The target is a bacterial EthD domain-containing protein.

Target sequence: MIKVSVLYPKAADSTFDIVYYRDTHMALVRERLGSACKRTAIESGLAGGAPGEAPTYIAMGHLYFDSVSDFETTFGPHAKEILGDIPNFTNVQPTVQISEVIE

Starting nanobody, numbered sequentially along its chain: QVQLQESGGGLVQAGGSLRLSCAASGNLSDYNELGWYRQAPGKERELVASILFLGFTEYADSVKGRFTISRDNAKNTVYLQMNSLKPEDTAVYYCAAQPLFRRSGGRLVKDDYYYWGQGTQVTVSS

This is the structural model for those sequences.
């Protein structure tokens, strides 16, 4: 199983509409990707690791697939629509990482 | 401001090959889409091939298997390799880019606007 993490860095002028992200964007993602996307997770940043530290990321989204190939094949046909929706909920350019889920 | 510089067009015989290049300003990772459109005389501009965010590619059905889009991130350049050219591929080819965001009133907003190069003529003779 692999995880695609979409990480939205926090900066002084960052904005993020978590309600739109949860109810509109991620609903679109699940609808387009169907059963190939095994799980989703959505997170709002609370703090960094040190006392009083702002979170590194204002928000995160995670998509789970059985393999990188399943992600690429499933997401590719919908990439323009899904990624083009990002400006509707944030002003942040995301960082993306694909990870193997060990546990 | 997006700046696009095209090169590589010209005259070629049917069955031949050409390679188009488009140098883009900024980082390629900042674009939702970067690629190639074409317009033949009297026709509407149509997608040929593009590279989307994260490297996903799109192709028009008419060019699948003959054309290949690629990028060189170090040079901020996108290439279109055109093989097995046909007379119906004759057109002005435009580099096109859609950034993910644009600045409006001091804030970043969705950018549905495409930025275009000046175009390069590809002519395929029979």
């Amino acid at each position: 199983m692999i995880k695609v993490s979409v990480l939205y860095p926090k900066a002084a002028d960052s904005t993020f509409d978590i309600v739109y992200y949860r109810d509109t964007h991620m609903a679109l993602v699940r609808e387009r990707l169907g059963s190939a996307c095994k799980r989703t997770a959505i997170e709002s940043g609370l703090a960094g690791g040190a006392p009083g530290e702002a979170p590194t990321y204002i928000a995160m989204g995670h998509l789970y697939f059985d393999s990188v190939s399943d992600f690429e094949t499933t997401f590719g046909p919908h990439a323009k629509e899904i990624l083009g929706d990002i400006p509707n909920f944030t002003n942040v350019q995301p960082t993306v990482q694909i990870s193997e889920v060990i546990e | 401001q997006v700046q696009l510089q095209e090169s590589g067009g010209g005259l070629v015989q049917a069955g031949g090959s050409l390679r188009l290049s488009c140098a883009a300003s900024g980082n390629l990772s900042d674009y939702n889409e970067l690629g190639w459109y074409r317009q033949a005389p009297g026709k509407e501009r149509e997608l040929v091939a593009s590279i989307l965010f994260l490297g996903f590619t799109e192709y028009a059905d008419s060019v699948k298997g003959r054309f290949t889009i690629s990028r060189d991130n170090a040079k901020n350049t996108v290439y279109l390799q055109m093989n097995s050219l046909k007379p119906e591929d004759t057109a002005v080819y435009y580099c096109a880019a859609q950034p993910l965001f644009r600045r409006s009133g001091g804030r970043l907003v969705k950018d549905d606007y495409y930025y275009w190069g000046q175009g390069t003529q590809v002519t395929v003779s029979s």

All structures and effects on binding described here come from a prediction model, not from experiment.

## Round 1: F56W + Y114F

Predicted affinity falls with F56W + Y114F. In the starting design, our first baseline, F56 of CDR2 lies against the target's helical F71, E72, F75, G76 and A79, and Y114 of CDR3 hydrogen-bonds to target K80. Tryptophan may crowd that helix, and phenylalanine lacks tyrosine's hydroxyl, but the variant cannot be placed reliably enough to tell.

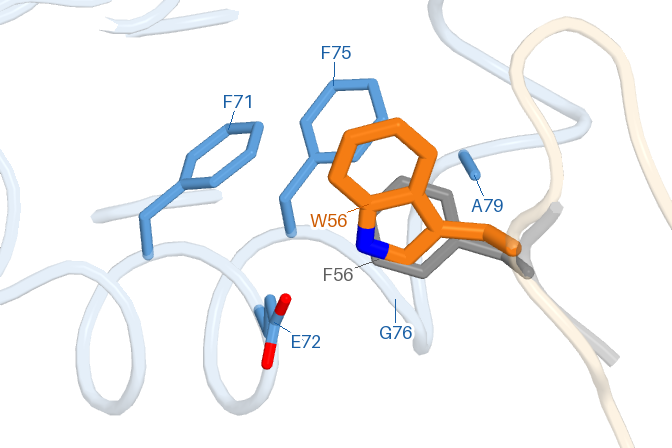
F56W beside target F71, F75 and A79, with the old side chain gray, the new one orange and target residues blue. These views use one predicted model apiece and draw its polar contacts as dashes; only those that persist from model to model count as bonds in the text.

## Round 2: L52N + F53V

L52N + F53V is predicted to bind worse. In the baseline's CDR2, L52 rests on target K80, and F53 on target L83 and P94. Both swaps remove nonpolar surface, a possible cost, though the new pose is uncertain.

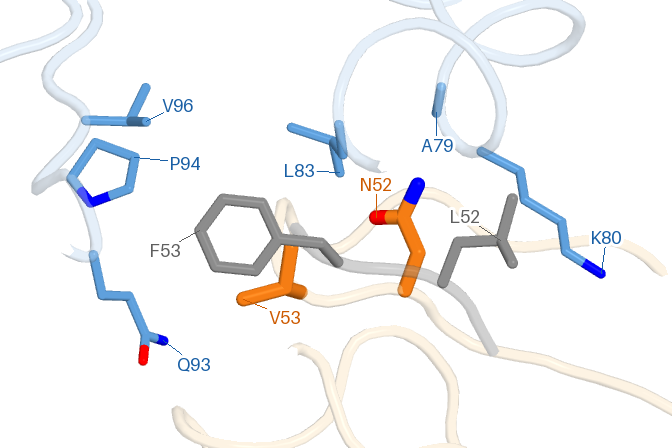
L52N + F53V near target K80, L83 and P94.

## Round 3: F53I + L54F

The calculation disfavors F53I + L54F. The aromatic ring moves from position 53, by target L83 and P94, to position 54, where leucine meets V96 on a target strand. Both positions stay hydrophobic, so shape may matter, but no dependable pose shows how.

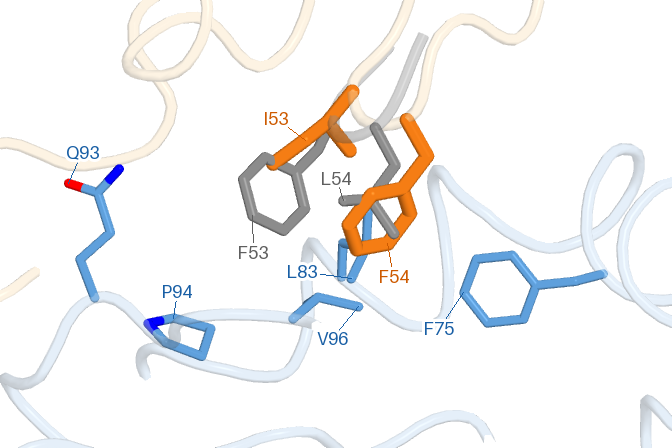
F53I + L54F near target L83, P94 and V96.

## Round 4: L52Q + F56N

With L52Q + F56N, predicted affinity falls sharply. Polar amides replace the leucine against target K80 and the ring covering the target helix from F71 to A79. The variant's placement is unresolved; plausibly, amides give up water without an adequate return on this surface.

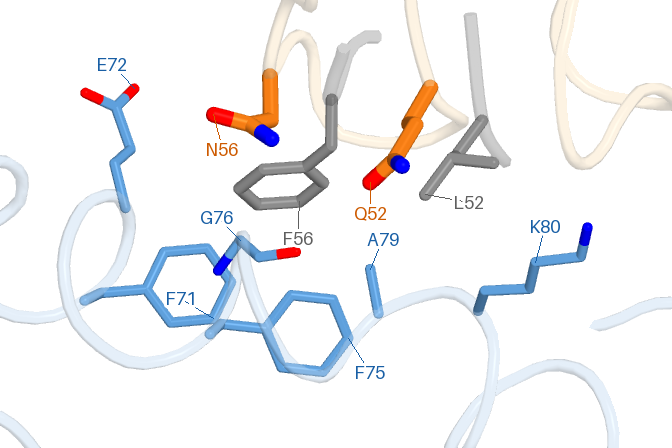
L52Q + F56N near target F71, F75, A79 and K80.

## Round 5: L52Q + F101I

L52Q + F101I is also predicted to bind much worse. Besides the change next to target K80, it removes the CDR3 ring that lies across target P87, N91 and V92. No trustworthy pose emerges. L52Q is suspect after appearing in both large losses, but it is never tested alone.

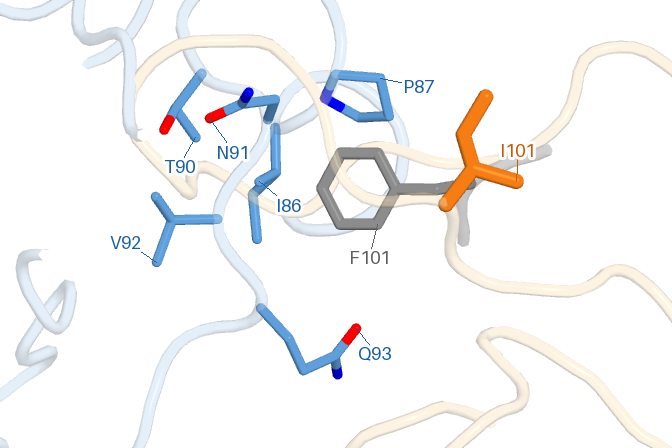
F101I near target P87, N91 and V92, with the variant laid onto the earlier design's pose.

## Round 6: S29A + F56L

Predicted affinity drops for S29A + F56L. S29 in CDR1 hydrogen-bonds to target Q93 through its backbone, which alanine could in principle do too. Leucine offers the target helix less flat surface than F56 does, a possible explanation that the uncertain pose cannot confirm.

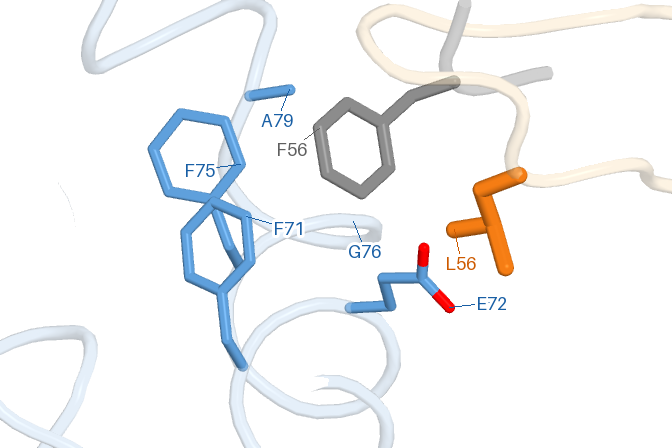
F56L beside target F71, F75 and A79.

## Round 7: N32L + F53L

The calculation strongly favors N32L + F53L, which becomes the baseline. In CDR1, N32 only grazes target K80, L83 and G84, whereas L32 settles against L83 and G84. Glycine leaves a helix surface exposed, and leucine plausibly covers it and the adjacent target leucine better than a polar amide can.

Position 53 itself loses contact: F53 sits on target L83 and P94, while L53 just brushes L83 and Q93. Nearby, binder E33 gains packing against target K80 and binder L54 against target L83, although binder L108 leaves target N91. The gain may reflect a closer overall fit along the helix, and neither swap can take sole credit.

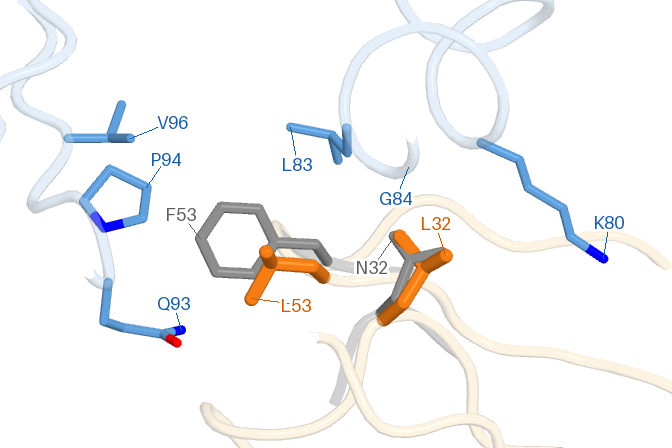
N32L + F53L near target L83, G84, Q93 and P94.

## Round 8: L53W + L100T

Predicted affinity falls steeply with L53W + L100T. W53 reaches target Q93, P94 and V96, making more contact than leucine does. In CDR3, however, L100 lies on target I86 and P87, and the smaller, more polar threonine holds no lasting contact. Binder L32 also loses target G84. These losses may outweigh what the larger ring adds.

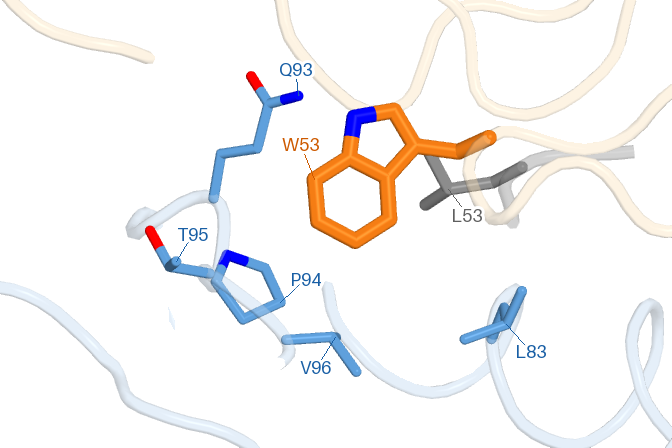
L53W near target Q93, P94 and V96.

## Round 9: F56Y + K110R

F56Y + K110R is disfavored by the calculation. Y56 keeps most of phenylalanine's helix contacts but loses target E72, while R110 in CDR3 leans on target P87 just as lysine does. Such small differences do not clearly explain the result.

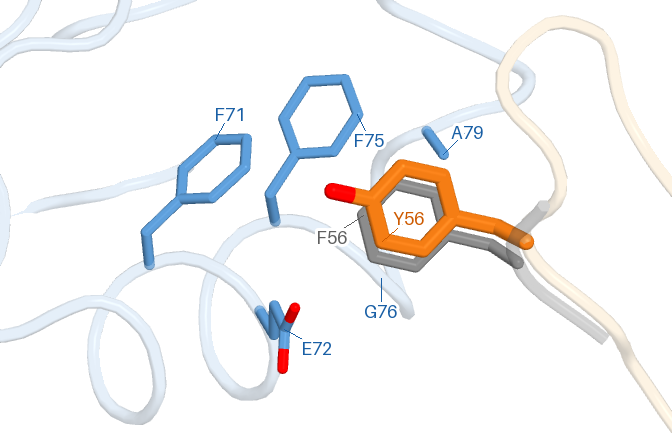
F56Y beside target F71, E72, F75 and A79.

## Round 10: L53I + F56Y

The pair L53I + F56Y is predicted to bind far worse. Like leucine, I53 only skims target L83 and Q93, and this time Y56 keeps target E72 but loses A79. Tyrosine's hydroxyl may fit this helix face awkwardly, but the contacts hardly account for so large a fall.

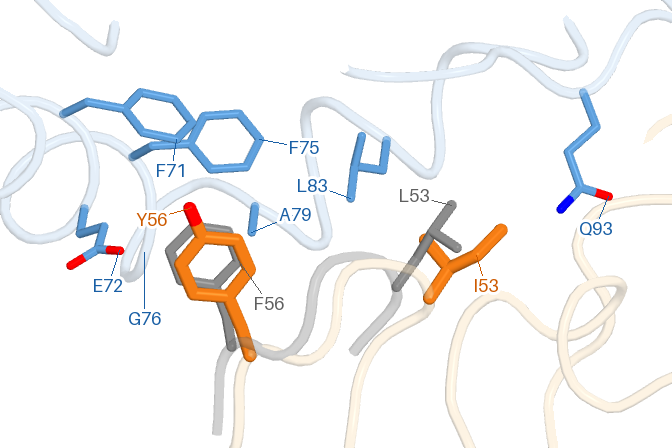
L53I + F56Y near target F75, A79, L83 and Q93.

## Round 11: L52V + L54W

Predicted affinity rises with L52V + L54W, and both swaps join the baseline. V52 preserves leucine's contacts with target A79 and K80. W54 retains target L83 and V96 and adds V6 and F75, spanning hydrophobic residues from both strands and helix. The broad indole ring is an appealing explanation, although the smaller valine may also contribute.

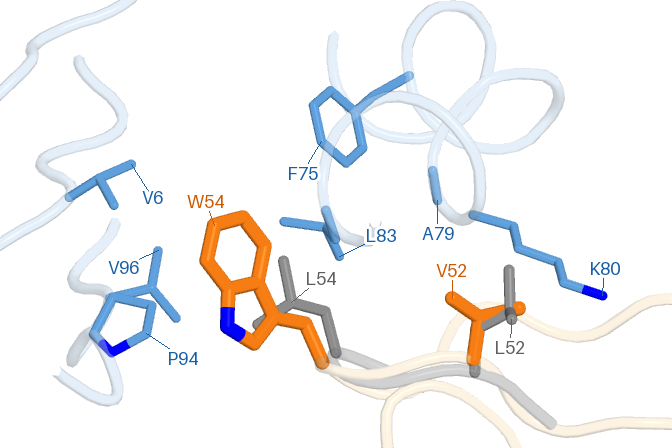
L52V + L54W near target V6, F75, A79, K80, L83 and V96.

## Round 12: D30E + V52S

D30E + V52S is heavily disfavored. D30 in CDR1 sits at the fringe, scarcely reaching target Q93, while V52 nestles against target A79 and K80. The model finds no reliable arrangement, but the loss is consistent with earlier polar swaps at 52: alanine and the hydrocarbon stem of lysine probably prefer a nonpolar neighbor.

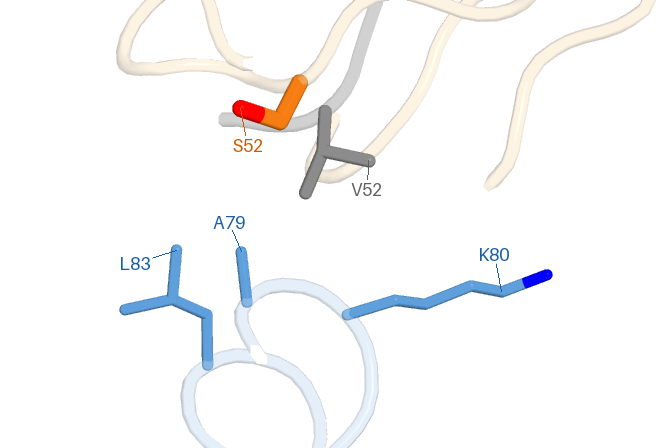
V52S near target A79 and K80, with the variant laid onto the earlier design's pose.

## Round 13: S29I + L53F

Much weaker binding is predicted for S29I + L53F. The first swap adds a branched side chain where the backbone bonds to target Q93. The second restores the original ring where L53 now rests on target L83. Either might strain the local fit, but the pose is too doubtful to say.

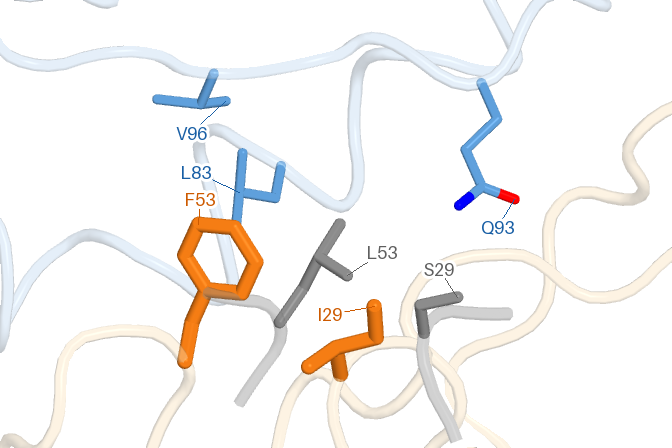
S29I + L53F near target L83, Q93 and V96.

## Round 14: S29Q + W54V

Predicted affinity falls a long way with S29Q + W54V. Q29 preserves the backbone hydrogen bond to target Q93. V54 keeps only target V96, giving up tryptophan's contacts with V6, F75 and L83. Uncovering that hydrophobic patch is the likelier cause, though the swaps are not separated.

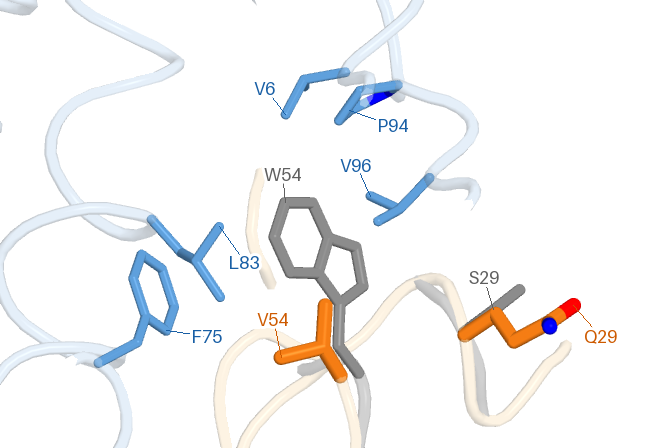
S29Q + W54V near target V6, F75, L83 and V96.

## Round 15: D30G + V52R

The calculation strongly disfavors D30G + V52R. G30 remains marginal to target Q93, and R52 still meets target A79 and K80. Binder E33 loses its packing against K80, although binder L108 gains target N91 and binder K110 gains target G84. Arginine brings bulk and positive charge next to a lysine, which may disturb that site; glycine could also loosen CDR1.

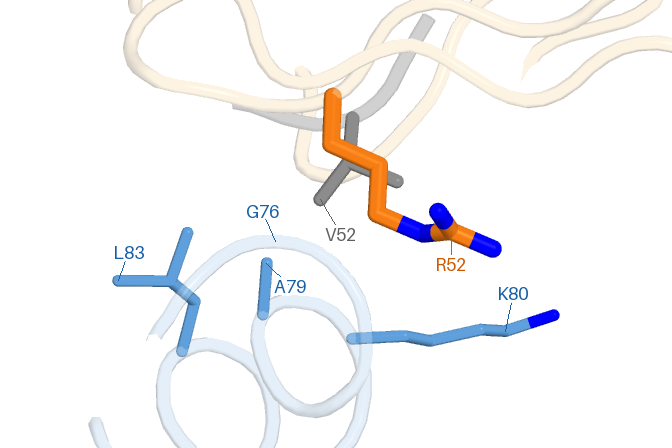
V52R near target A79 and K80.

## Round 16: E33D + K110M

E33D + K110M is predicted to bind much worse. E33 lies along target K80 and forms a salt bridge with it; aspartate, one carbon shorter, keeps no stable contact. K110 touches target P87 and hydrogen-bonds to N88, whereas methionine cannot donate that bond and moves to target L83 and G84.

The whole pose shifts. Binder W54, F56 and L100 pick up target F71, P77 and L83, respectively, but binder S29 loses its bond to target Q93, and binder L32 leaves target L83 and G84. The polar anchors may help hold the nanobody in register.

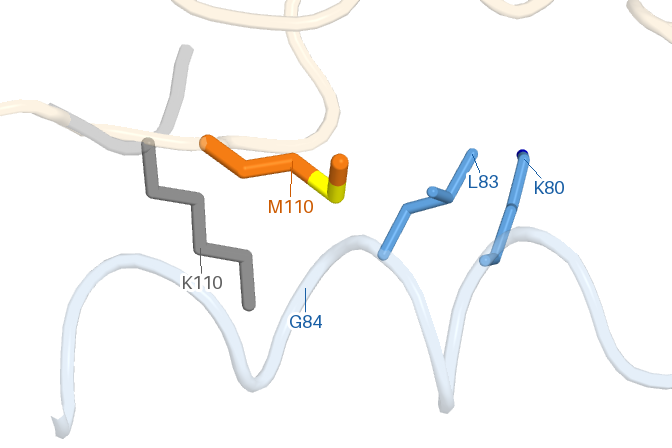
K110M near target K80, L83 and G84, with the old binder laid onto the new pose.

## What this target wants

The best design is the baseline from round 11, carrying N32L + L52V + F53L + L54W. It is predicted to bind far better than the start, with moderate confidence in the modelled interface.

Final sequence: QVQLQESGGGLVQAGGSLRLSCAASGNLSDYLELGWYRQAPGKERELVASIVLWGFTEYADSVKGRFTISRDNAKNTVYLQMNSLKPEDTAVYYCAAQPLFRRSGGRLVKDDYYYWGQGTQVTVSS

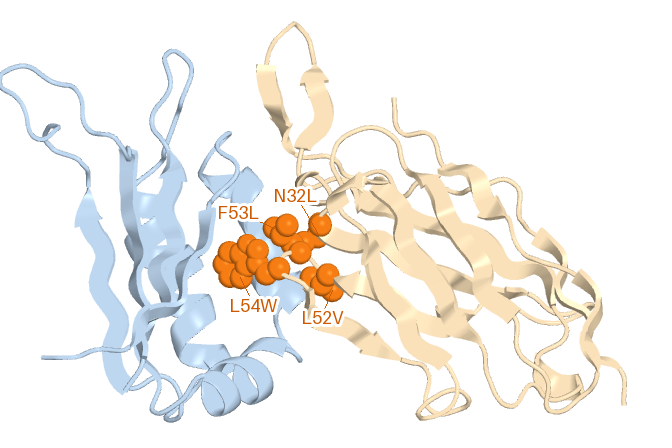
The final complex, with the target pale blue, the binder pale orange and side chains that differ from the start as orange spheres.

Because every round pairs swaps, preferences at individual positions are inferences. The predictions favor a hydrophobic core from CDR2: a compact aliphatic residue at 52 against target A79 and K80, leucine at 53 beside target L83, tryptophan at 54 across target V6, F75, L83 and V96, and phenylalanine at 56 along the helix. L32 extends this cover to target G84, while L100 and F101 cover target P87 and the following loop.

Around that core, the predictions favor keeping the polar anchors: glutamate at 33, long enough to reach target K80; lysine at 110 for target N88; and the backbone bond from S29 to target Q93. They disfavor designs that put polar or charged residues at 52, shrink 54 or 100, replace F56 or shorten E33. Extra contacts do not reliably help when existing ones are lost in exchange.